Engineer: How does a binder grip a surface where acidic side chains surround a few hydrophobic patches and a histidine-rich loop? Covering polar groups costs them their water, so they need suitable partners. That is the problem at this site on a DUF4431 domain-containing protein from Hyphomicrobium album.

The target sequence is: MWRRGVGLLCALVMAAAPCAAQDACYAAGEDGAIAEGRLIERDDAIILKLPKPICLKGCEDSDNVPASGEIHVYALDDGLQKTLRSLIGKDVHLRGSFMGAHTQHHKAPIVMQVQEADEI

The starting minibinder is: SARRERLERMLEYLRNFRRRLEENPEDMDALYNFALLAYLFARQPAFSAEDRRRARAIFRRLIELYDAGEPLPPEEMEEYFDFMEEAILEALAQ

Backbone model:
Amino acid sequence: MWRRGVGLLCALVMAAAPCAAQDACYAAGEDGAIAEGRLIERDDAIILKLPKPICLKGCEDSDNVPASGEIHVYALDDGLQKTLRSLIGKDVHLRGSFMGAHTQHHKAPIVMQVQEADEI
Amino acid sequence: SARRERLERMLEYLRNFRRRLEENPEDMDALYNFALLAYLFARQPAFSAEDRRRARAIFRRLIELYDAGEPLPPEEMEEYFDFMEEAILEALAQ
């Protein structure tokens, strides 16, 4: 019996690694980040379903997120929040900033404070 | 600048949430959004470490009230809004 179980640990690391095809992870806390996908509603949260998972490189106040196909989105502007709710069920282009989830009220590993939203 | 624009948006949000909560202290959506703004404040390098730490304490208090379904008492509301507005205005002046 050969001891090749170390390859399973390396495989777990490779399986947990961000997609190699992605150029770079999104940086937490930076403005102007773009995400596109379909908005759904889950437990009164607005979730952006991505066609491909993304990764998030954390910062001082945000952990790294190796991969997520879902983003919990919100807007601090009241009008924009109403717009996001009206776009549930549609494909959208969002601009804003990402953070790792930081309260138990976040329903996805990545959270986006949305600053602009458009239907595709 | 991106820094100035961010601080200006934060001030706009703060004033809007103050107005909503002054008009209706039971506005739990405004309370939650105010908590998220306090968390955003706590991540801004434009503020001192002491001010960022205070904003984290405000965030925790607001989430506690939100989870309990309780309004923010008027004295705390005035204290928190005055603190954050003054800090944002000072940062904008630099």
């Amino acid at each position: 019996m050969w001891r090749r179980g170390v390859g399973l640990l390396c495989a777990l690391v490779m399986a947990a690694a961000p997609c190699a095809a992605q150029d770079a992870c999104y940086a937490a806390g930076e403005d102007g980040a773009i995400a596109e996908g379909r908005l759904i509603e889950r437990d009164d949260a607005i979730i952006l379903k991505l066609p491909k998972p993304i990764c998030l490189k954390g910062c001082e106040d945000s952990d790294n997120v190796p991969a997520s196909g879902e983003i919990h989105v919100y807007a601090l502007d009241d009008g924009l929040q109403k717009t996001l709710r009206s776009l549930i069920g549609k494909d959208v282009h969002l601009r804003g900033s990402f953070m790792g989830a930081h309260t138990q009220h976040h329903k996805a590993p990545i959270v986006m404070q949305v600053q602009e939203a458009d239907e595709i | 600048s991106a820094r100035r624009e961010r601080l200006e948006r934060m001030l706009e949000y703060l004033r809007n949430f103050r107005r909503r909560l002054e008009e209706n202290p039971e506005d739990m959506d405004a309370l939650y959004n105010f908590a998220l703004l306090a968390y955003l404040f706590a991540r801004q390098p434009a503020f001192s470490a002491e001010d960022r730490r205070r904003a984290r304490a405000i965030f925790r208090r607001l989430i506690e009230l939100y989870d309990a379904g309780e309004p923010l008492p008027p004295e705390e509301m005035e204290e928190y809004f005055d603190f954050m507005e003054e800090a944002i205005l000072e940062a904008l002046a630099q």

Analyst: The structures and changes in binding discussed here are all computed, with none measured. The binder's first helix lies against target Leu76, Asp77 and Asp78, while its second and third reach the loop around target His102 and His105. Each variant is made from, and compared with, the incumbent, the best design so far.

Engineer: What do Y13V and R20N do in the first helix?

Analyst: Predicted affinity falls sharply, and no reliable pose emerges. Binder Tyr13 had rested on target Leu76 and Asp77, and binder Arg20 had paired with target Asp78. Losing both ring and charge plausibly loosens this helix.

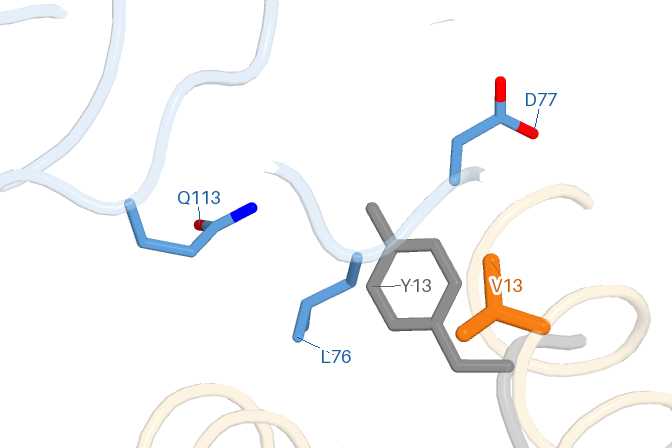
Y13V is shown near target Leu76, Asp77 and Gln113, with the old side chain gray, the new one orange and target residues blue. Dashes in these pictures mark polar contacts in a single prediction; the discussion ignores those that don't recur across predictions.

Engineer: And Y13K with Y66T?

Analyst: Again predicted affinity drops steeply, with no dependable placement. These swaps remove the rings covering target Leu76 and, from the third helix, target His105. Neither replacement offers a comparable flat surface.

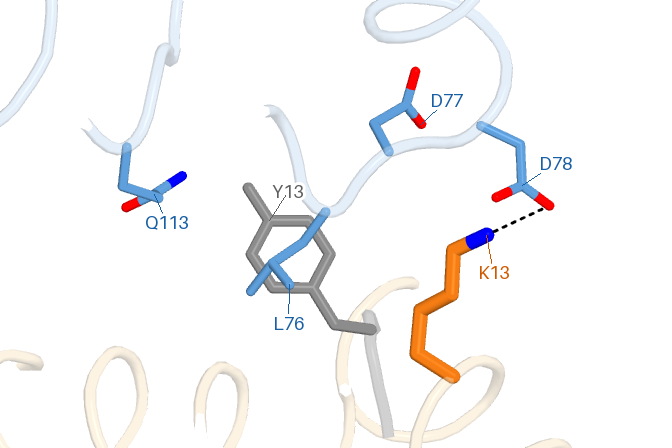
Y13K appears beside target Leu76, Asp77 and Asp78.

Engineer: What about N16Q and A42I?

Analyst: They bring a large fall in predicted affinity and an uncertain pose. Binder Asn16 had hydrogen-bonded to target Asp78, while binder Ala42 only grazed target Asp61. Either larger side chain might fit poorly.

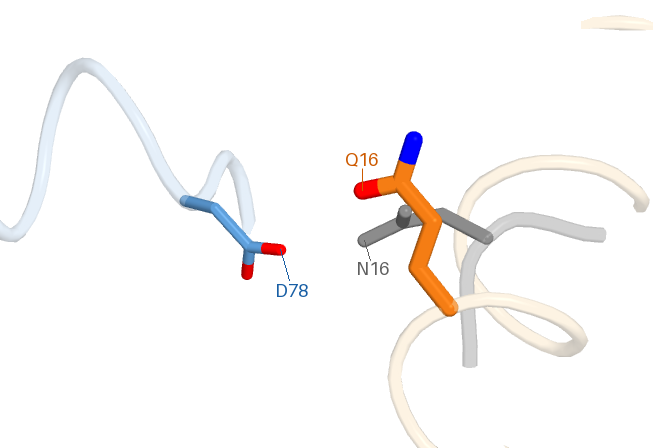
N16Q is drawn with target Asp78.

Engineer: How do F17W, R20Q and N33H fare?

Analyst: Predicted affinity falls. The binder shifts, and its positions 17 and 33 leave target Leu76 for Ile34, perhaps because the larger side chains need room. Both the salt bridge and the hydrogen bond to target Asp78 disappear.

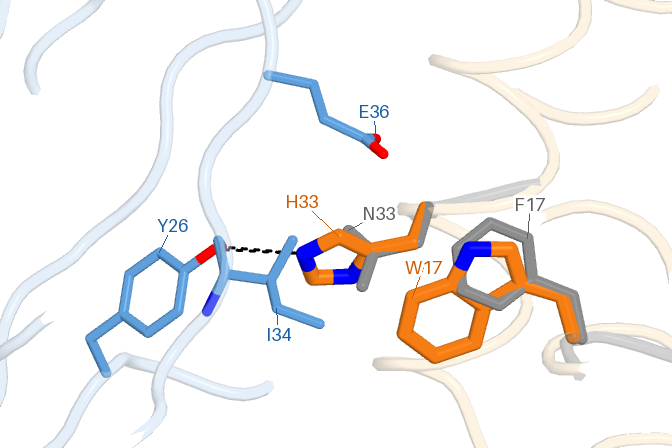
N33H and F17W are shown with target Tyr26, Ile34 and Glu36.

Engineer: Suppose the swaps are N16L and I63L?

Analyst: Predicted affinity plunges, leaving no trustworthy pose. Leucine's side chain cannot reproduce binder Asn16's hydrogen bond to target Asp78. Binder Ile63 had no stable contact, so position 16 is the likelier cause.

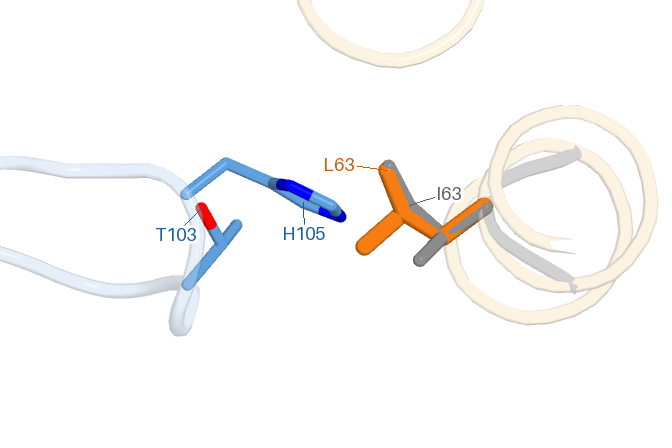
I63L appears near target Thr103 and His105.

Engineer: What happens with R6N and R9G?

Analyst: Predicted affinity falls a long way, and the binder cannot be placed confidently. Its Arg6 had formed a salt bridge with target Asp31, which its Arg9 brushed. Positive charge is lost, and glycine may also weaken the helix.

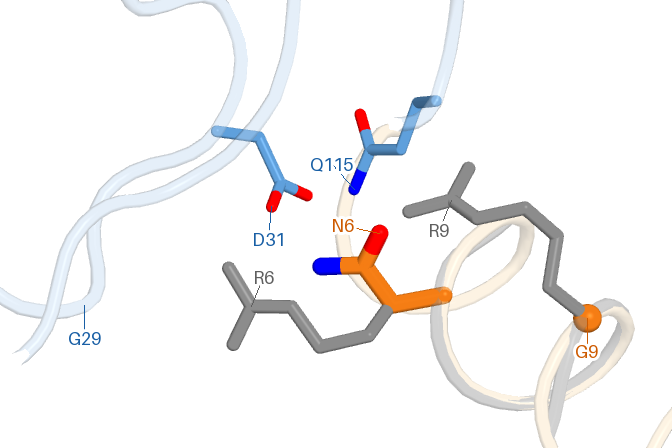
R6N and R9G are drawn with target Gly29, Asp31 and Gln115.

Engineer: And E5R, N16E and E76D?

Analyst: The fall in predicted affinity is severe, with the pose unresolved. Only position 16 had a steady contact, and glutamate there could repel target Asp78. The starting design remains the incumbent.

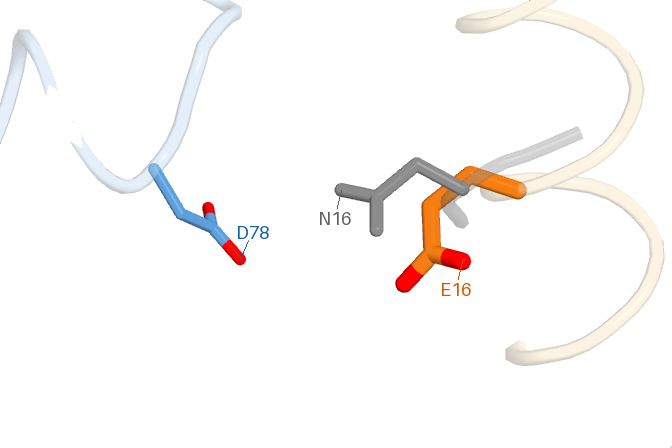
N16E is shown beside target Asp78.

Engineer: What about Y32H with Y66L?

Analyst: Predicted affinity rises sharply, making this the incumbent. Both tyrosines had leaned on target His105. Now binder His32, in the second helix, meets target Tyr74 and hydrogen-bonds to target His106, while binder Leu66 has a backbone hydrogen bond with target His105. Smaller side chains may let the loop settle closer, though neither swap is tested alone.

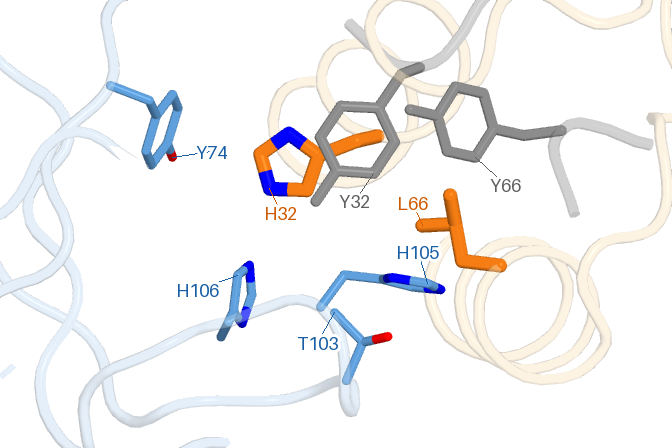
Y32H and Y66L appear with target Tyr74, Thr103, His105 and His106.

Engineer: From there, what do R6N, Y13F and L66V do?

Analyst: They lower predicted affinity. Binder Phe13 keeps the tyrosine's packing, binder Asn6 hydrogen-bonds to target Asp31, and binder Val66 touches target His105 without the backbone bond. Binder His32 also loses target Tyr74 and His106, so the cost may lie around the histidine loop.

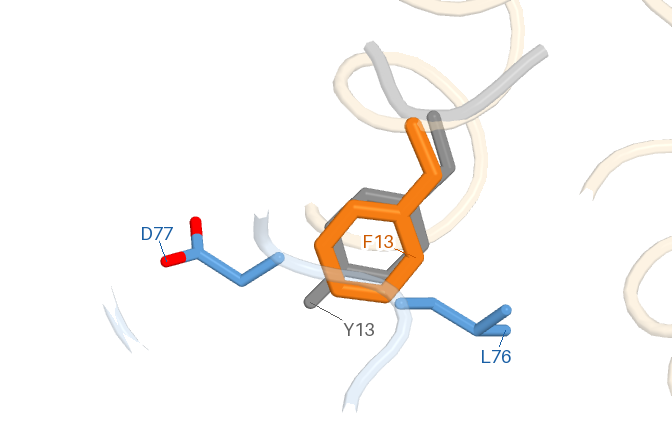
Y13F is drawn against target Leu76 and Asp77.

Engineer: How about Y13V, L36Q and R56T?

Analyst: Predicted affinity drops heavily. Binder Gln36 gains hydrogen bonds to target Tyr74 and His102, and binder Val13 still reaches target Leu76. But the pose moves, and the salt bridges from binder Arg56 to target Glu60 and binder Arg20 to target Asp78 vanish, possibly outweighing those gains.

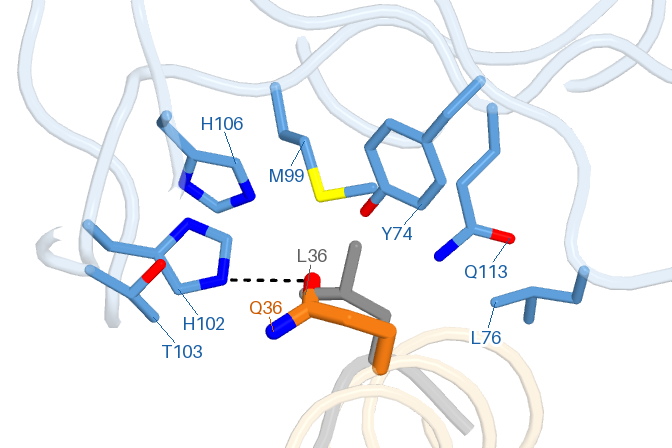
L36Q is shown among target Tyr74, Leu76, His102 and Gln113.

Engineer: And Y13V with F59A and L66V?

Analyst: A steep fall in predicted affinity follows. All three side chains shrink and the binder shifts. Its position 59 loses target His102, while the valines merely skim target Leu76 and His105, suggesting too little packing remains.

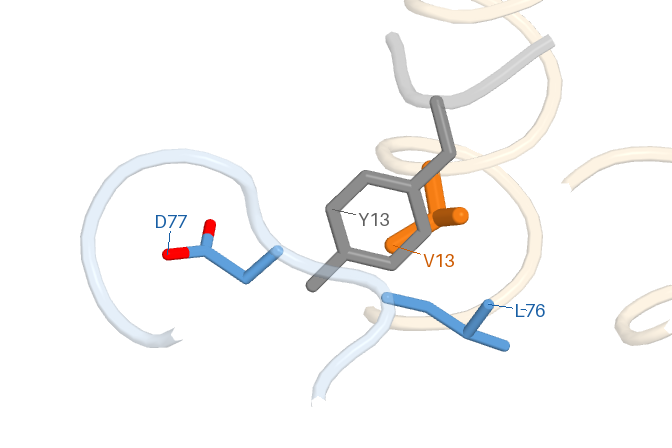
Y13V appears with target Leu76 and Asp77.

Engineer: What comes of L36E, F59L and L66M?

Analyst: Predicted affinity rises, and this variant becomes the incumbent. Binder Leu36 had lain against target Tyr74 and Met99. In a shifted pose, glutamate hydrogen-bonds to target Tyr74, His102 and His106, whose donor groups plausibly suit a carboxylate. Binder Met66 rests on target His105, and binder Arg9 pairs with target Asp31, although position 59 loses its contact.

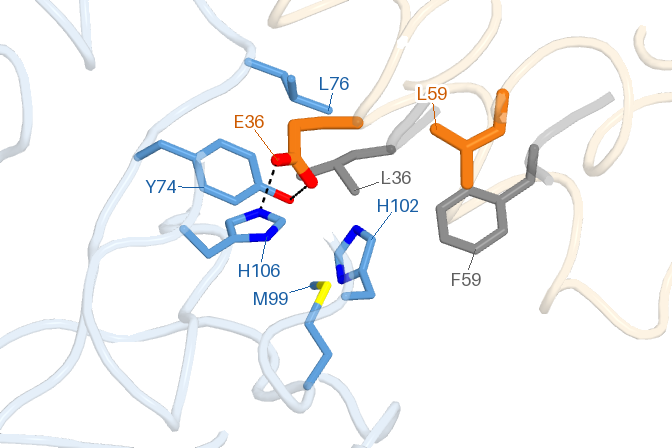
L36E and F59L are drawn with target Tyr74, Met99, His102 and His106.

Engineer: What about Q44D, M66Y and P74E?

Analyst: Predicted affinity falls greatly. Binder Tyr66 still meets target His105, and neither new acid makes steady contact. Salt bridges from binder Arg43 and Arg56 to target Asp63 and Glu60 are lost. Added negative charge may be unfavorable against this acidic surface.

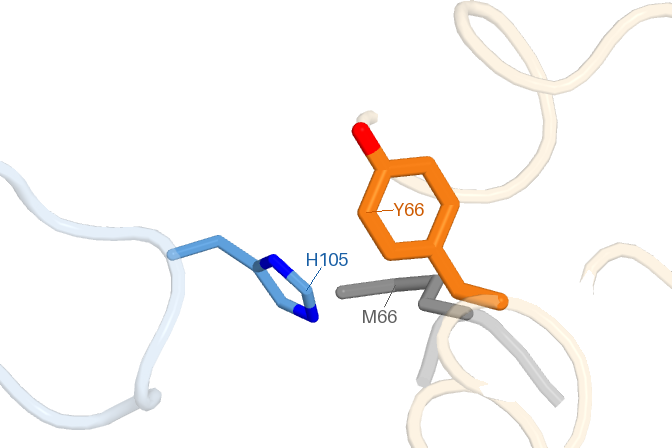
M66Y is shown beside target His105.

Engineer: And R9F, D29E and R43N?

Analyst: Down goes predicted affinity, by a wide margin. The replaced arginines had paired with target Asp31 and Asp63. Binder Glu29 gains a salt bridge to target Arg85, and binder Asn43 hydrogen-bonds to target Asp61, but these apparently cannot compensate.

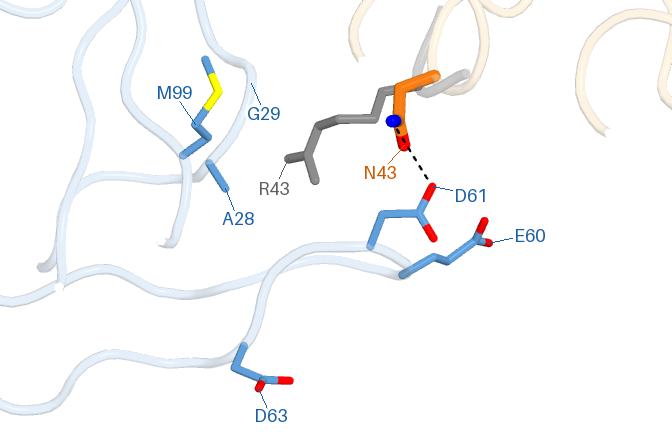
R43N appears near target Glu60, Asp61, Asp63 and Met99.

Engineer: How do R56G, M66Q and D67E fare in the third helix?

Analyst: Predicted affinity declines. Glycine gives up the salt bridge to target Glu60, and binder positions 66 and 67 trade target His105 for Gln104. Binder Arg9 also loses its pairing with target Asp31, so several losses could contribute.

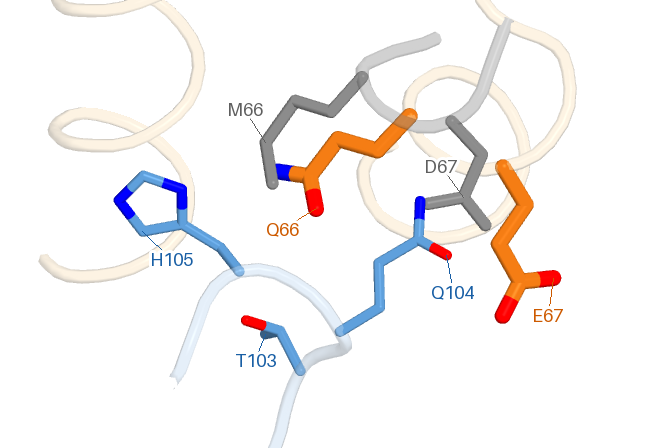
D67E and M66Q are drawn with target Thr103, Gln104 and His105.

Engineer: What do F34L, L59F and M66Y do?

Analyst: They raise predicted affinity and are carried forward. Restored binder Phe59 covers target His102 and Thr103, where leucine made no lasting contact, a plausible source of the gain. Binder Tyr66 takes over methionine's contact with target His105. Binder position 34 stays off the interface, so contacts cannot explain its role.

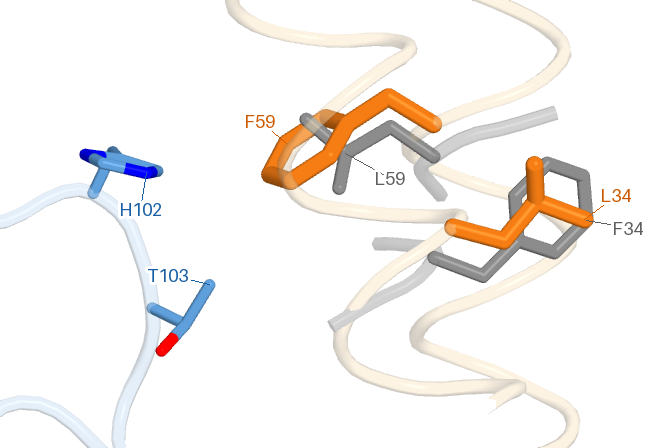
L59F and F34L are shown with target His102 and Thr103.

Engineer: And N33Y, L37A and Q44E?

Analyst: Predicted affinity sinks far below the incumbent's. Binder Tyr33 reaches target Tyr74 as well as Leu76, while the other new residues make little or no contact. The pose shifts, perhaps to accommodate the ring, and binder Arg6 and Arg9 lose their salt bridges to target Asp31.

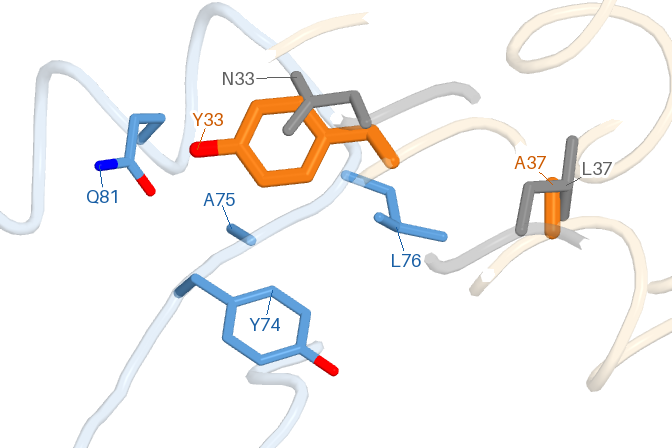
N33Y and L37A appear with target Tyr74, Ala75, Leu76 and Gln81.

Engineer: What about Y13A, F17Q and R43A?

Analyst: There is a large drop in predicted affinity. Binder Ala13 still touches target Leu76, and binder Gln17 hydrogen-bonds to that residue's backbone, but these seem poor substitutes for aromatic packing. Binder Ala43 also forfeits target Asp63 and Met99.

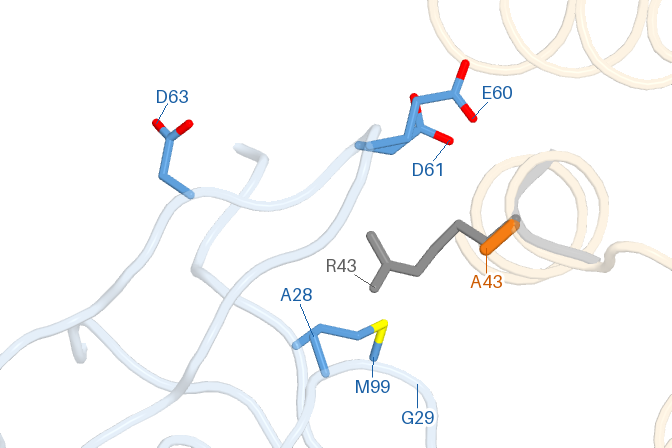
R43A is drawn near target Glu60, Asp61, Asp63 and Met99.

Engineer: How do F17Y, F59Y and M77R fare?

Analyst: Predicted affinity falls. Both tyrosines keep their packing and add hydrogen bonds to the target backbone, at Leu76 and His102. Binder Arg77 makes no steady contact, and binder Leu40 loses target Met99. The contacts explain little here, though burying hydroxyls may cost more than the bonds return.

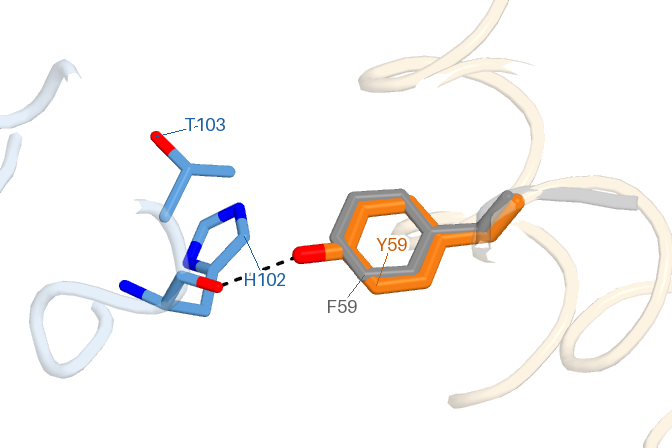
F59Y is shown against target His102 and Thr103.

Engineer: Which design comes out best overall?

Analyst: The incumbent produced by F34L, L59F and M66Y, with predicted affinity far above the start. Positions 59 and 66 are back to their original residues, leaving Y32H, F34L and L36E as the net changes.

Its sequence is: SARRERLERMLEYLRNFRRRLEENPEDMDALHNLAELAYLFARQPAFSAEDRRRARAIFRRLIELYDAGEPLPPEEMEEYFDFMEEAILEALAQ

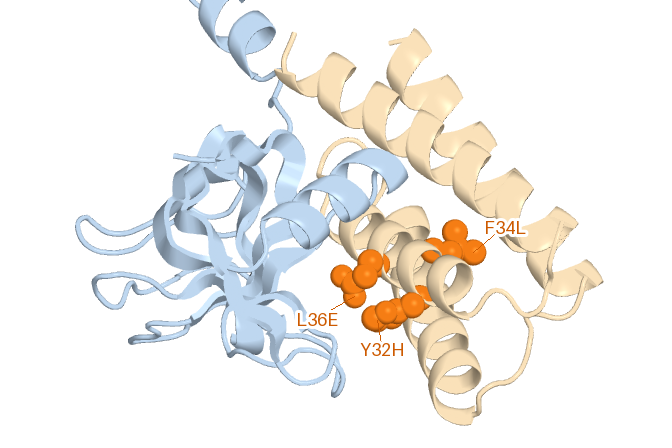
The final complex shows the target in pale blue and the binder in pale orange, with side chains that differ from the start as orange spheres.

Engineer: So what does this target want from a binder?

Analyst: The predictions favor aromatic packing combined with well-placed polar partners. Binder Tyr13 and Phe17 cover target Leu76, while binder Tyr39, Phe59 and Tyr66 line the histidine loop, though leucine and methionine at 66 also appear in improved variants. Binder Glu36 accepts hydrogen bonds from target Tyr74 and His102, and binder Asn16 and Asp67 bond to target Asp78 and His105, respectively. Around them, binder arginines meet the target's acids: 6 and 9 with Asp31, 20 with Asp78, 43 with Asp63, and 56 with Glu60.

The predictions disfavor removing those arginines, shrinking binder Tyr13, replacing binder Asn16, enlarging binder Asn33 or adding acids that lack a partner. Because every variant combines swaps, these preferences are inferences about individual positions.